Designing a minibinder against an EthD domain-containing protein

The target is an EthD domain-containing protein from Sphingobium.

Target sequence: MFKIMTLMKRKSGTSMQQLIDYYENTHSALGLKVWKEIGKAPKRYVRRYFRPMTFGTEQEDMGEAPEMPFDVAMELWFDSREDCEEFFRLGSAPPNGDLFAEDERRFLERDRSLMVVLEEHETDLSA

Starting binder sequence: MKSKEEIEEEAEFLLSLIKKYMGEEMARRAVEYLREKGSILNVDDLKEFVDDHFSSPSRDMLLSKLEKFIKRR

Backbone model:
């Protein structure tokens, strides 16, 4: 598997719930429509939204949580690097790229995103 | 301050990235974009093309590779 991840920050002045609602109901649907039209889709398409971690009983803090550098990680999986490159060539550059670029301006801070390739190392915990 | 030669070198590099990762037709469209703006191989105009018309993953990949090239000169 060839796996990429894009880390993204929501548009200033919007809530985490607004991010989730827009990405899940509008932006991901645009993705599926484009991928159907180009005949190329990822093997996996996952959005991982970040939430503060809390443990047990805590006294409420009247202060604000620190601002996070990213709010969501989006993951795409492919059978190979070549499949990934063709996917982006067909889906991410004009004319389809225009659709994604315009939609991203509605809900993301586009200058605060970062794309990486994942190198996974897994420990087998089975007995 | 960047020289004219540096601006042109950076534009040539970004155009080569577009050709490599997005194909020959996309590189031709990028050149046409420059011509329509009356631009003579200016990296800032190519960055505008990429910023305005590419999805964030492809935009970030191309511009990050350009930034690494600039830093390593």
């Amino acid at each position: 598997m060839f796996k990429i991840m894009t880390l993204m920050k929501r548009k200033s002045g919007t809530s985490m719930q607004q991010l989730i609602d827009y990405y899940e109901n509008t932006h991901s649907a645009l993705g599926l429509k484009v991928w159907k039209e180009i005949g190329k889709a990822p093997k996996r398409y996952v959005r991982r939204y970040f939430r503060p971690m809390t443990f047990g009983t805590e006294q409420e803090d009247m202060g604000e949580a620190p601002e996070m550098p990213f709010d969501v990680a989006m993951e795409l999986w492919f059978d190979s690097r070549e499949d990934c490159e063709e996917f982006f060539r067909l889906g991410s550059a004009p004319p389809n790229g225009d659709l994604f670029a315009e939609d991203e301006r509605r809900f993301l801070e586009r200058d605060r995103s970062l794309m990486v390739v994942l190198e996974e190392h897994e420990t087998d915990l089975s007995a | 301050m960047k020289s004219k030669e540096e601006i042109e070198e950076e534009a040539e590099f970004l155009l080569s990235l577009i050709k490599k990762y997005m194909g020959e037709e996309m590189a031709r469209r990028a050149v046409e974009y420059l011509r329509e703006k009356g631009s003579i191989l200016n990296v800032d105009d190519l960055k505008e093309f990429v910023d305005d018309h590419f999805s964030s993953p492809s935009r970030d990949m191309l511009l990050s590779k350009l930034e690494k090239f600039i830093k390593r000169r």

Every structure and every effect on binding described here comes from computation, not from experiment.

Problem. Binder S58, in helix 4, only grazes target F88 and S92. What does the swap S58A do?

Solution. The variant is expected to be a much stronger binder and becomes the working design. Alanine touches just as lightly, but binder Y21 gains contact with target E85, binder E25 with target P94, and binder R29 with target D98. Alanine favors helices, so it may steady helix 4.

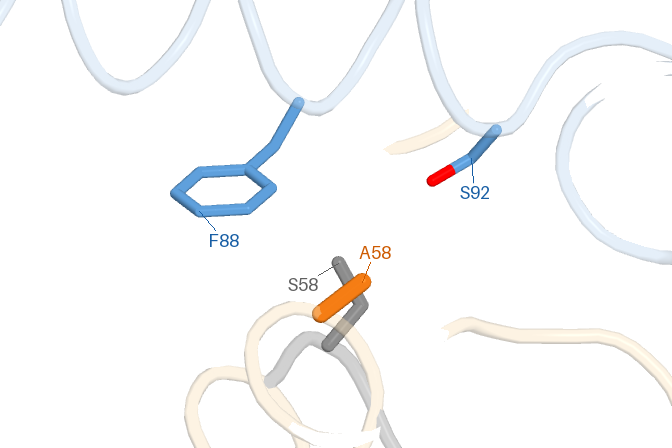
S58A beside target F88 and S92, with the old side chain gray, the new one orange and target residues blue. Here and below, any dashes link polar atoms that lie close in one sampled model; the description keeps to bonds found in a majority of the models.

Problem. Binder G23, in a loop, brushes target R89. How does G23E fare?

Solution. It scores far below the working design, with no reliable bound structure. Despite the opposite charge nearby, the loop may need glycine's backbone freedom.

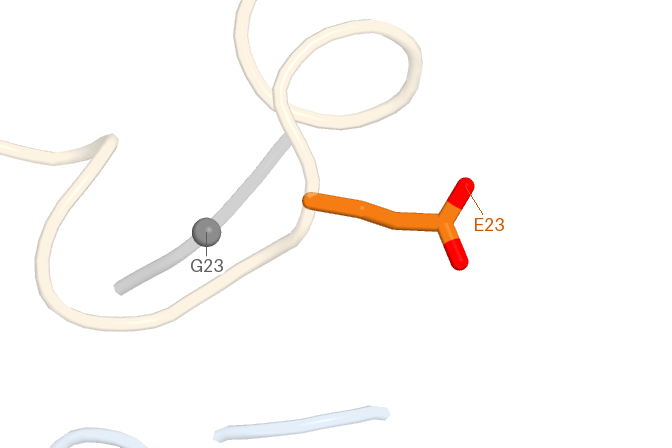
G23E overlaid on the earlier pose, with no target residue near enough to draw.

Problem. Binder H53, in helix 3, hydrogen-bonds to target D98. Its loop neighbor F54 rests on target S92 and bonds through its backbone to target R110. What follows from H53Y with F54Y?

Solution. The variant is predicted to bind far worse and cannot be placed confidently. The larger side chains may crowd the interface, though either could be responsible.

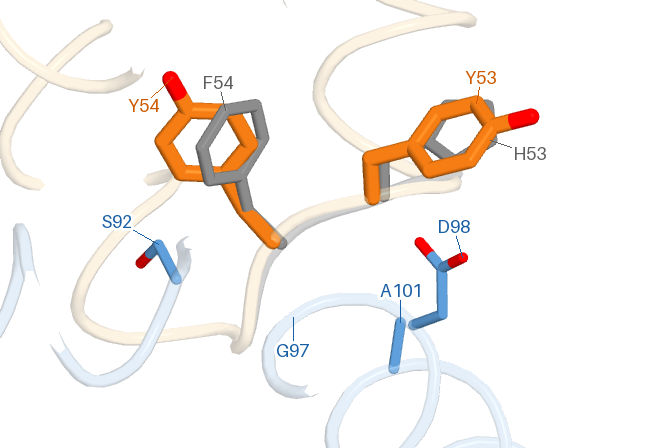
H53Y and F54Y with target S92, G97, D98 and A101.

Problem. Binder M61, in helix 4, lies against target F88. What about M61R?

Solution. It is predicted to be strongly deleterious, leaving the binding mode uncertain. This aromatic patch probably suits a nonpolar side chain better than a charged one.

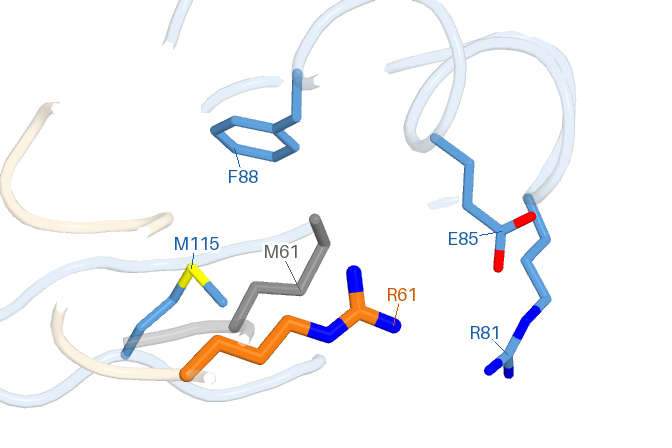
M61R with target R81, E85, F88 and M115.

Problem. Binder Y21, in helix 1, leans on target E85, while binder D51, in helix 3, makes a salt bridge and a backbone hydrogen bond to target R110. How do Y21K and D51Q fare together?

Solution. The variant is expected to be a much weaker binder. Lysine gains a salt bridge to target E85, and glutamine keeps only the backbone bond. The new ion pair may not repay the loss of the old one and of the aromatic packing.

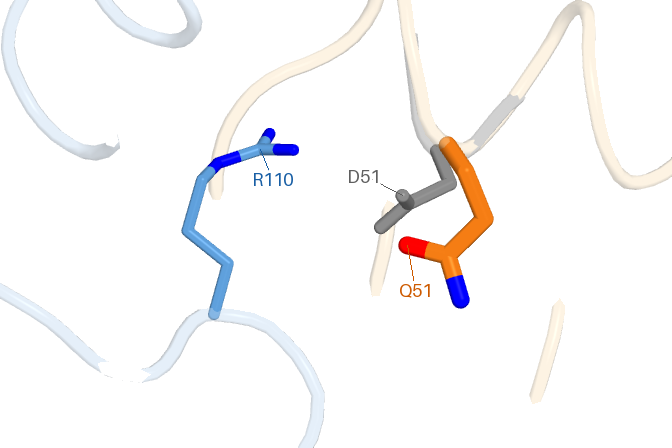
D51Q beside target R110.

Problem. In helix 4, binder P57 sits against target F88, and binder D60 hydrogen-bonds to target S113. What comes of P57Y with D60Q?

Solution. The pair scores far below the working design, with no dependable pose. Tyrosine may be too bulky for proline's place, but the two effects cannot be separated.

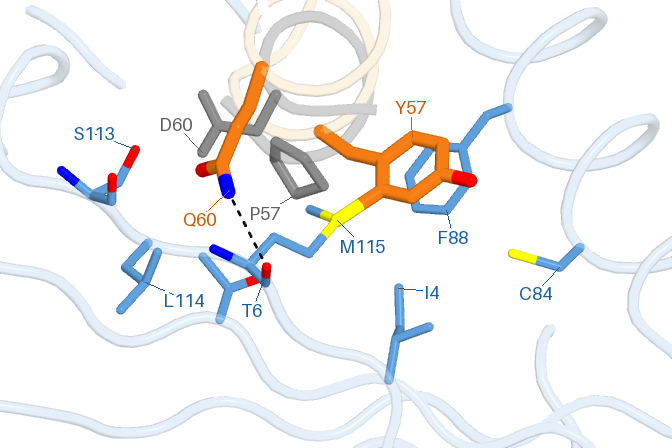
P57Y and D60Q with target T6, F88, S113 and M115.

Problem. Binder D51 pairs its charge with target R110. What does D51N do alone?

Solution. It is predicted to bind worse. Asparagine, similar in shape, preserves the backbone bond but loses the salt bridge. That suggests the charge matters, although contacts from binder helix 2 disappear too.

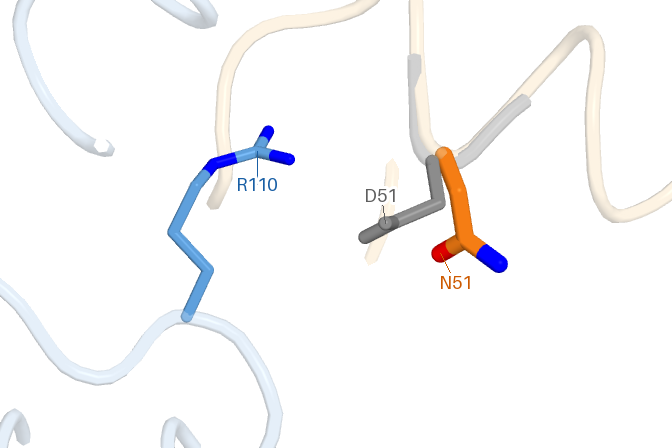
D51N beside target R110.

Problem. Binder F54 touches target S92 and R110, and binder S56, in helix 4, hydrogen-bonds to target E104 and R110. What happens with F54L and S56A?

Solution. The pair is predicted to be beneficial and enters the working design. Leucine keeps phenylalanine's contacts, alanine retains only the backbone bond to target E104, and binder H53 gains a backbone bond to target D98. Smaller side chains may let this stretch settle better, though neither swap can take sole credit.

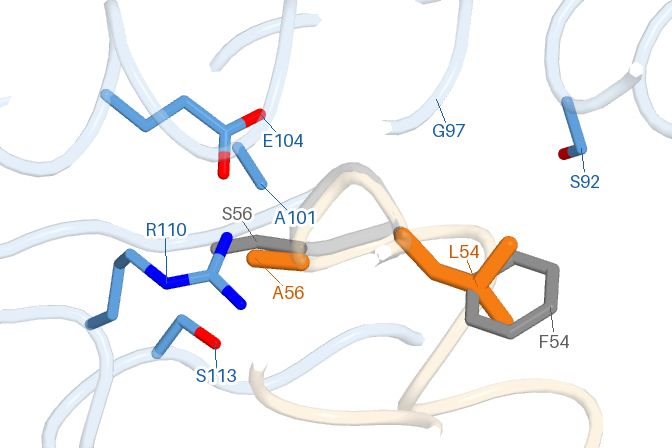
F54L and S56A with target S92, E104 and R110.

Problem. Binder D52, in helix 3, bonds through its backbone to target R105. Does D52E change anything?

Solution. It is predicted to be neutral and is not kept. The bond persists, presumably because it does not involve the side chain.

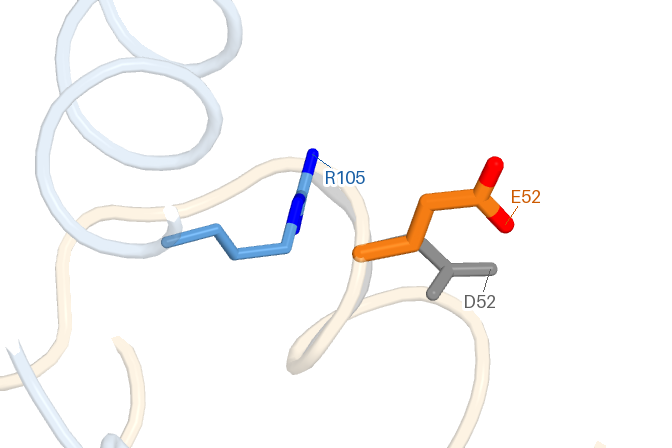
D52E beside target R105.

Problem. Binder R29, in helix 2, rests on target P94 and forms a salt bridge with target D98. How does R29S fare?

Solution. It scores about level with the working design, which keeps arginine. Serine makes no lasting target contact, so that salt bridge seems to contribute little.

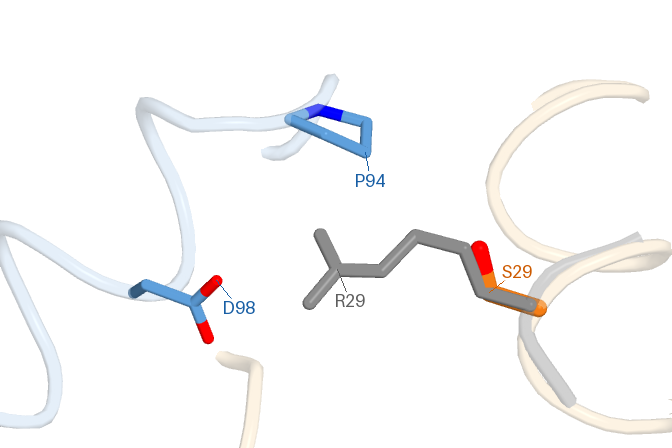
R29S with target P94 and D98.

Problem. Binder P57 now nestles against target T6 and F88. What does P57R do?

Solution. The variant is expected to be a weaker binder. Yet arginine keeps both contacts, reaches target M74 and M115, and pairs with target E104. Burying a charge or losing proline's rigidity may outweigh these gains.

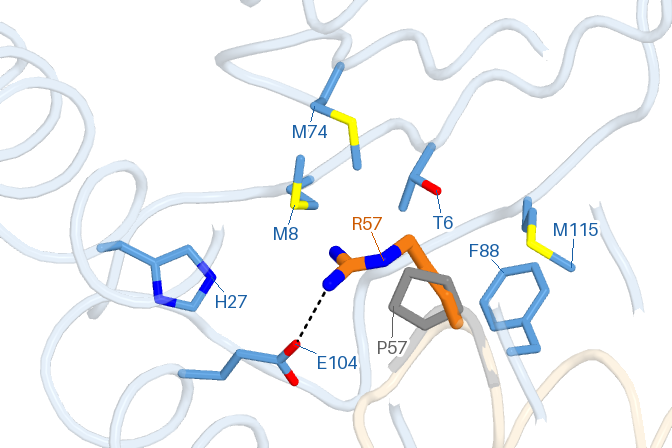
P57R with target T6, M74, F88, E104 and M115.

Problem. Binder L54 touches target S92 and R110, and binder A56 bonds through its backbone to target E104. What about L54E with A56V?

Solution. The combination is predicted to be neutral and is set aside. Glutamate hydrogen-bonds to target S92, and valine presses against target M8, E104 and R110. Lost contacts between binder helix 2 and target P94 may offset these additions.

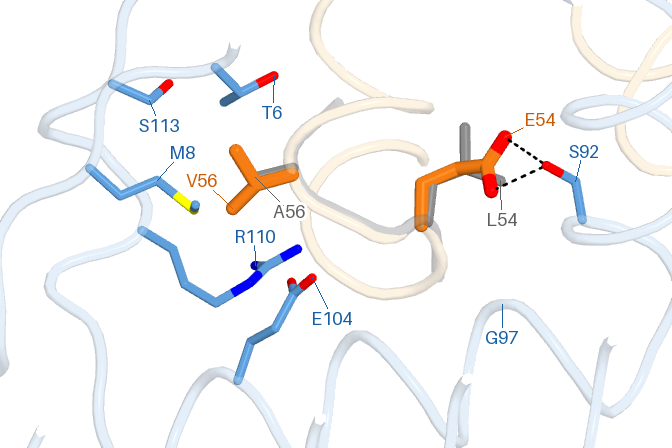
L54E and A56V with target M8, S92, E104 and R110.

Problem. Binder M26, in helix 2, lies on target P94. What follows from M26N?

Solution. The variant is predicted to bind better and becomes the working design. Asparagine still touches target P94 and adds a hydrogen bond to the backbone of target S92. That bond, which methionine's side chain cannot donate, plausibly explains the gain.

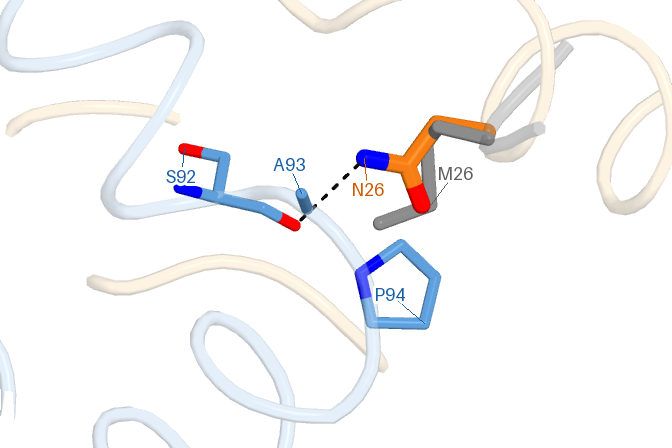
M26N with target S92, A93 and P94.

Problem. Binder E25, in helix 2, also meets target P94. How does E25M compare?

Solution. It scores about the same, so glutamate stays. Methionine makes the same contact, suggesting that charge matters little here.

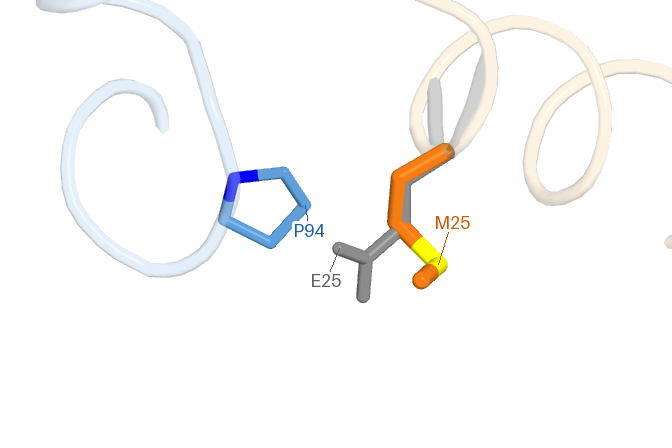
E25M beside target P94.

Problem. Binder D60 hydrogen-bonds to target S113. What does D60A do?

Solution. It is predicted to be neutral and is not adopted. Alanine lies against target S113 and L114, perhaps compensating for the lost bond. The salt bridge from binder D51 to target R110 also disappears, so that pair may not always be essential.

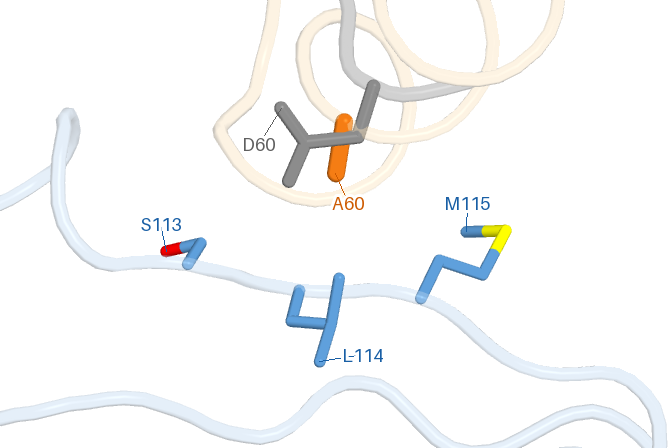
D60A with target S113, L114 and M115.

Problem. Binder D52 still bonds to target R105 through its backbone. What about D52L?

Solution. Predicted binding is essentially unchanged, and aspartate stays. The bond survives even with a nonpolar side chain, again pointing to the backbone as what counts.

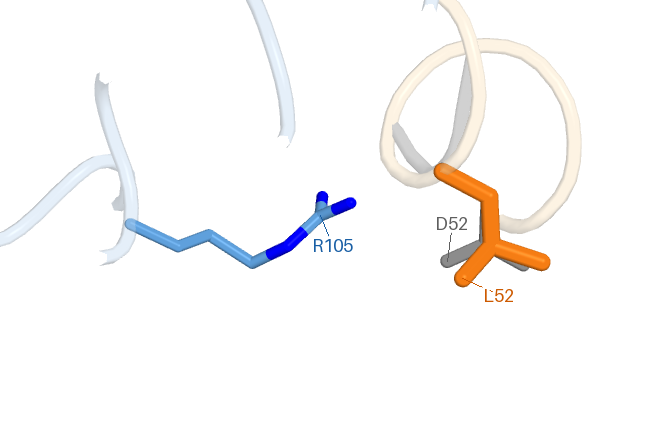
D52L beside target R105.

Problem. Binder R29 contacts target P94 and D98, while binder L54 makes a backbone bond to target R110. How do R29V and L54K fare together?

Solution. The variant is predicted to bind far worse, with no trustworthy placement. Lysine may be repelled by target R110, or branched valine may unsettle helix 2 where serine does not. Neither swap is tested alone.

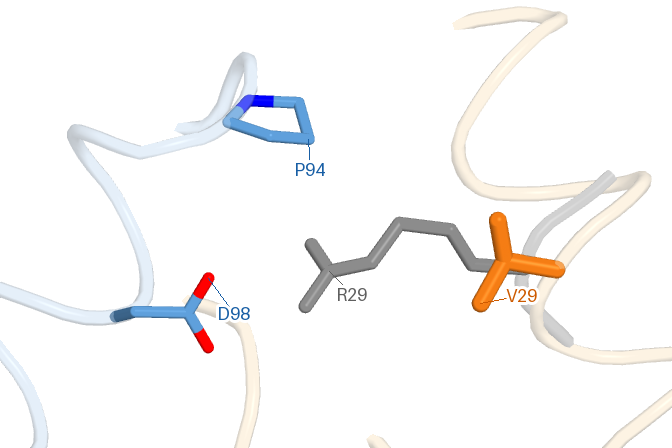
R29V overlaid on the earlier pose, with target P94 and D98.

Problem. Binder D51 makes backbone bonds to target R105 and R110 and a salt bridge to the latter, while binder P57 touches target T6 and F88. What comes of D51P with P57K?

Solution. The pair is predicted to be strongly deleterious, and no clear complex emerges. Proline removes the charge and could distort helix 3, while lysine may bring charge into a largely nonpolar site. Either or both could be responsible.

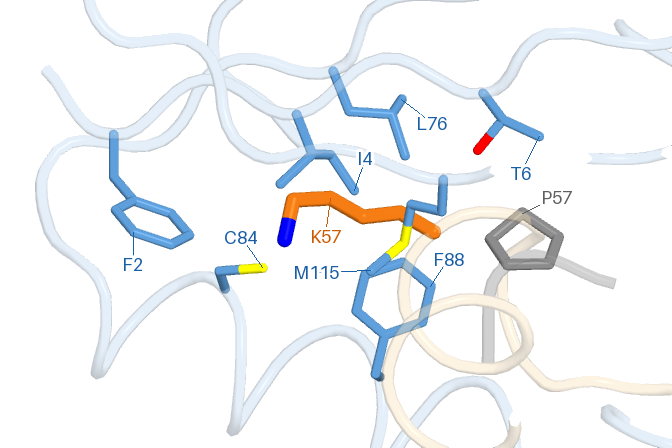
P57K overlaid on the earlier pose, with target I4, T6, F88 and M115.

The best design overall carries S58A, F54L, S56A and M26N, and is expected to be a much stronger binder than the start.

Final binder sequence: MKSKEEIEEEAEFLLSLIKKYMGEENARRAVEYLREKGSILNVDDLKEFVDDHLSAPARDMLLSKLEKFIKRR

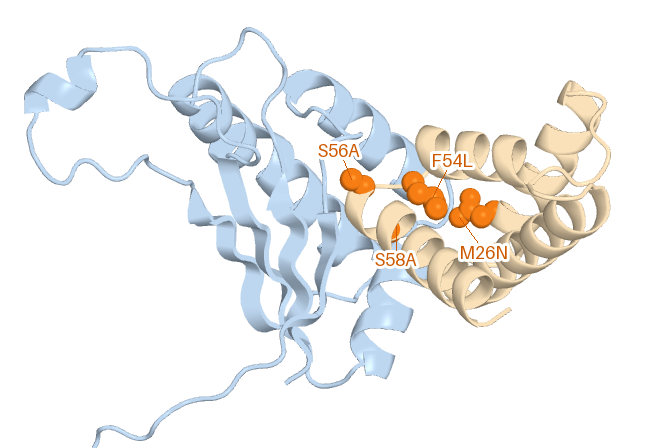
The final complex, with the target pale blue, the binder pale orange and the changed side chains as orange spheres.

What, then, does this target want? Around target F88, the predictions favor nonpolar binder residues: proline at 57, methionine at 61 and alanine at 58, the swap with the largest gain. Near target S92 and P94, they favor asparagine at binder position 26, which both packs and hydrogen-bonds.

Binder positions 51 to 56 hold target D98, E104, R105 and R110 largely through backbone bonds. Here the predictions favor aspartate at 51, and leucine at 54 together with alanine at 56. Binder positions 25, 29, 52 and 60 tolerate the single swaps tried.

The predictions argue against arginine at binder position 57 or 61, glutamate in place of glycine at 23, an uncharged residue at 51, and tyrosines at both 53 and 54. Extra contacts alone do not guarantee better predicted binding.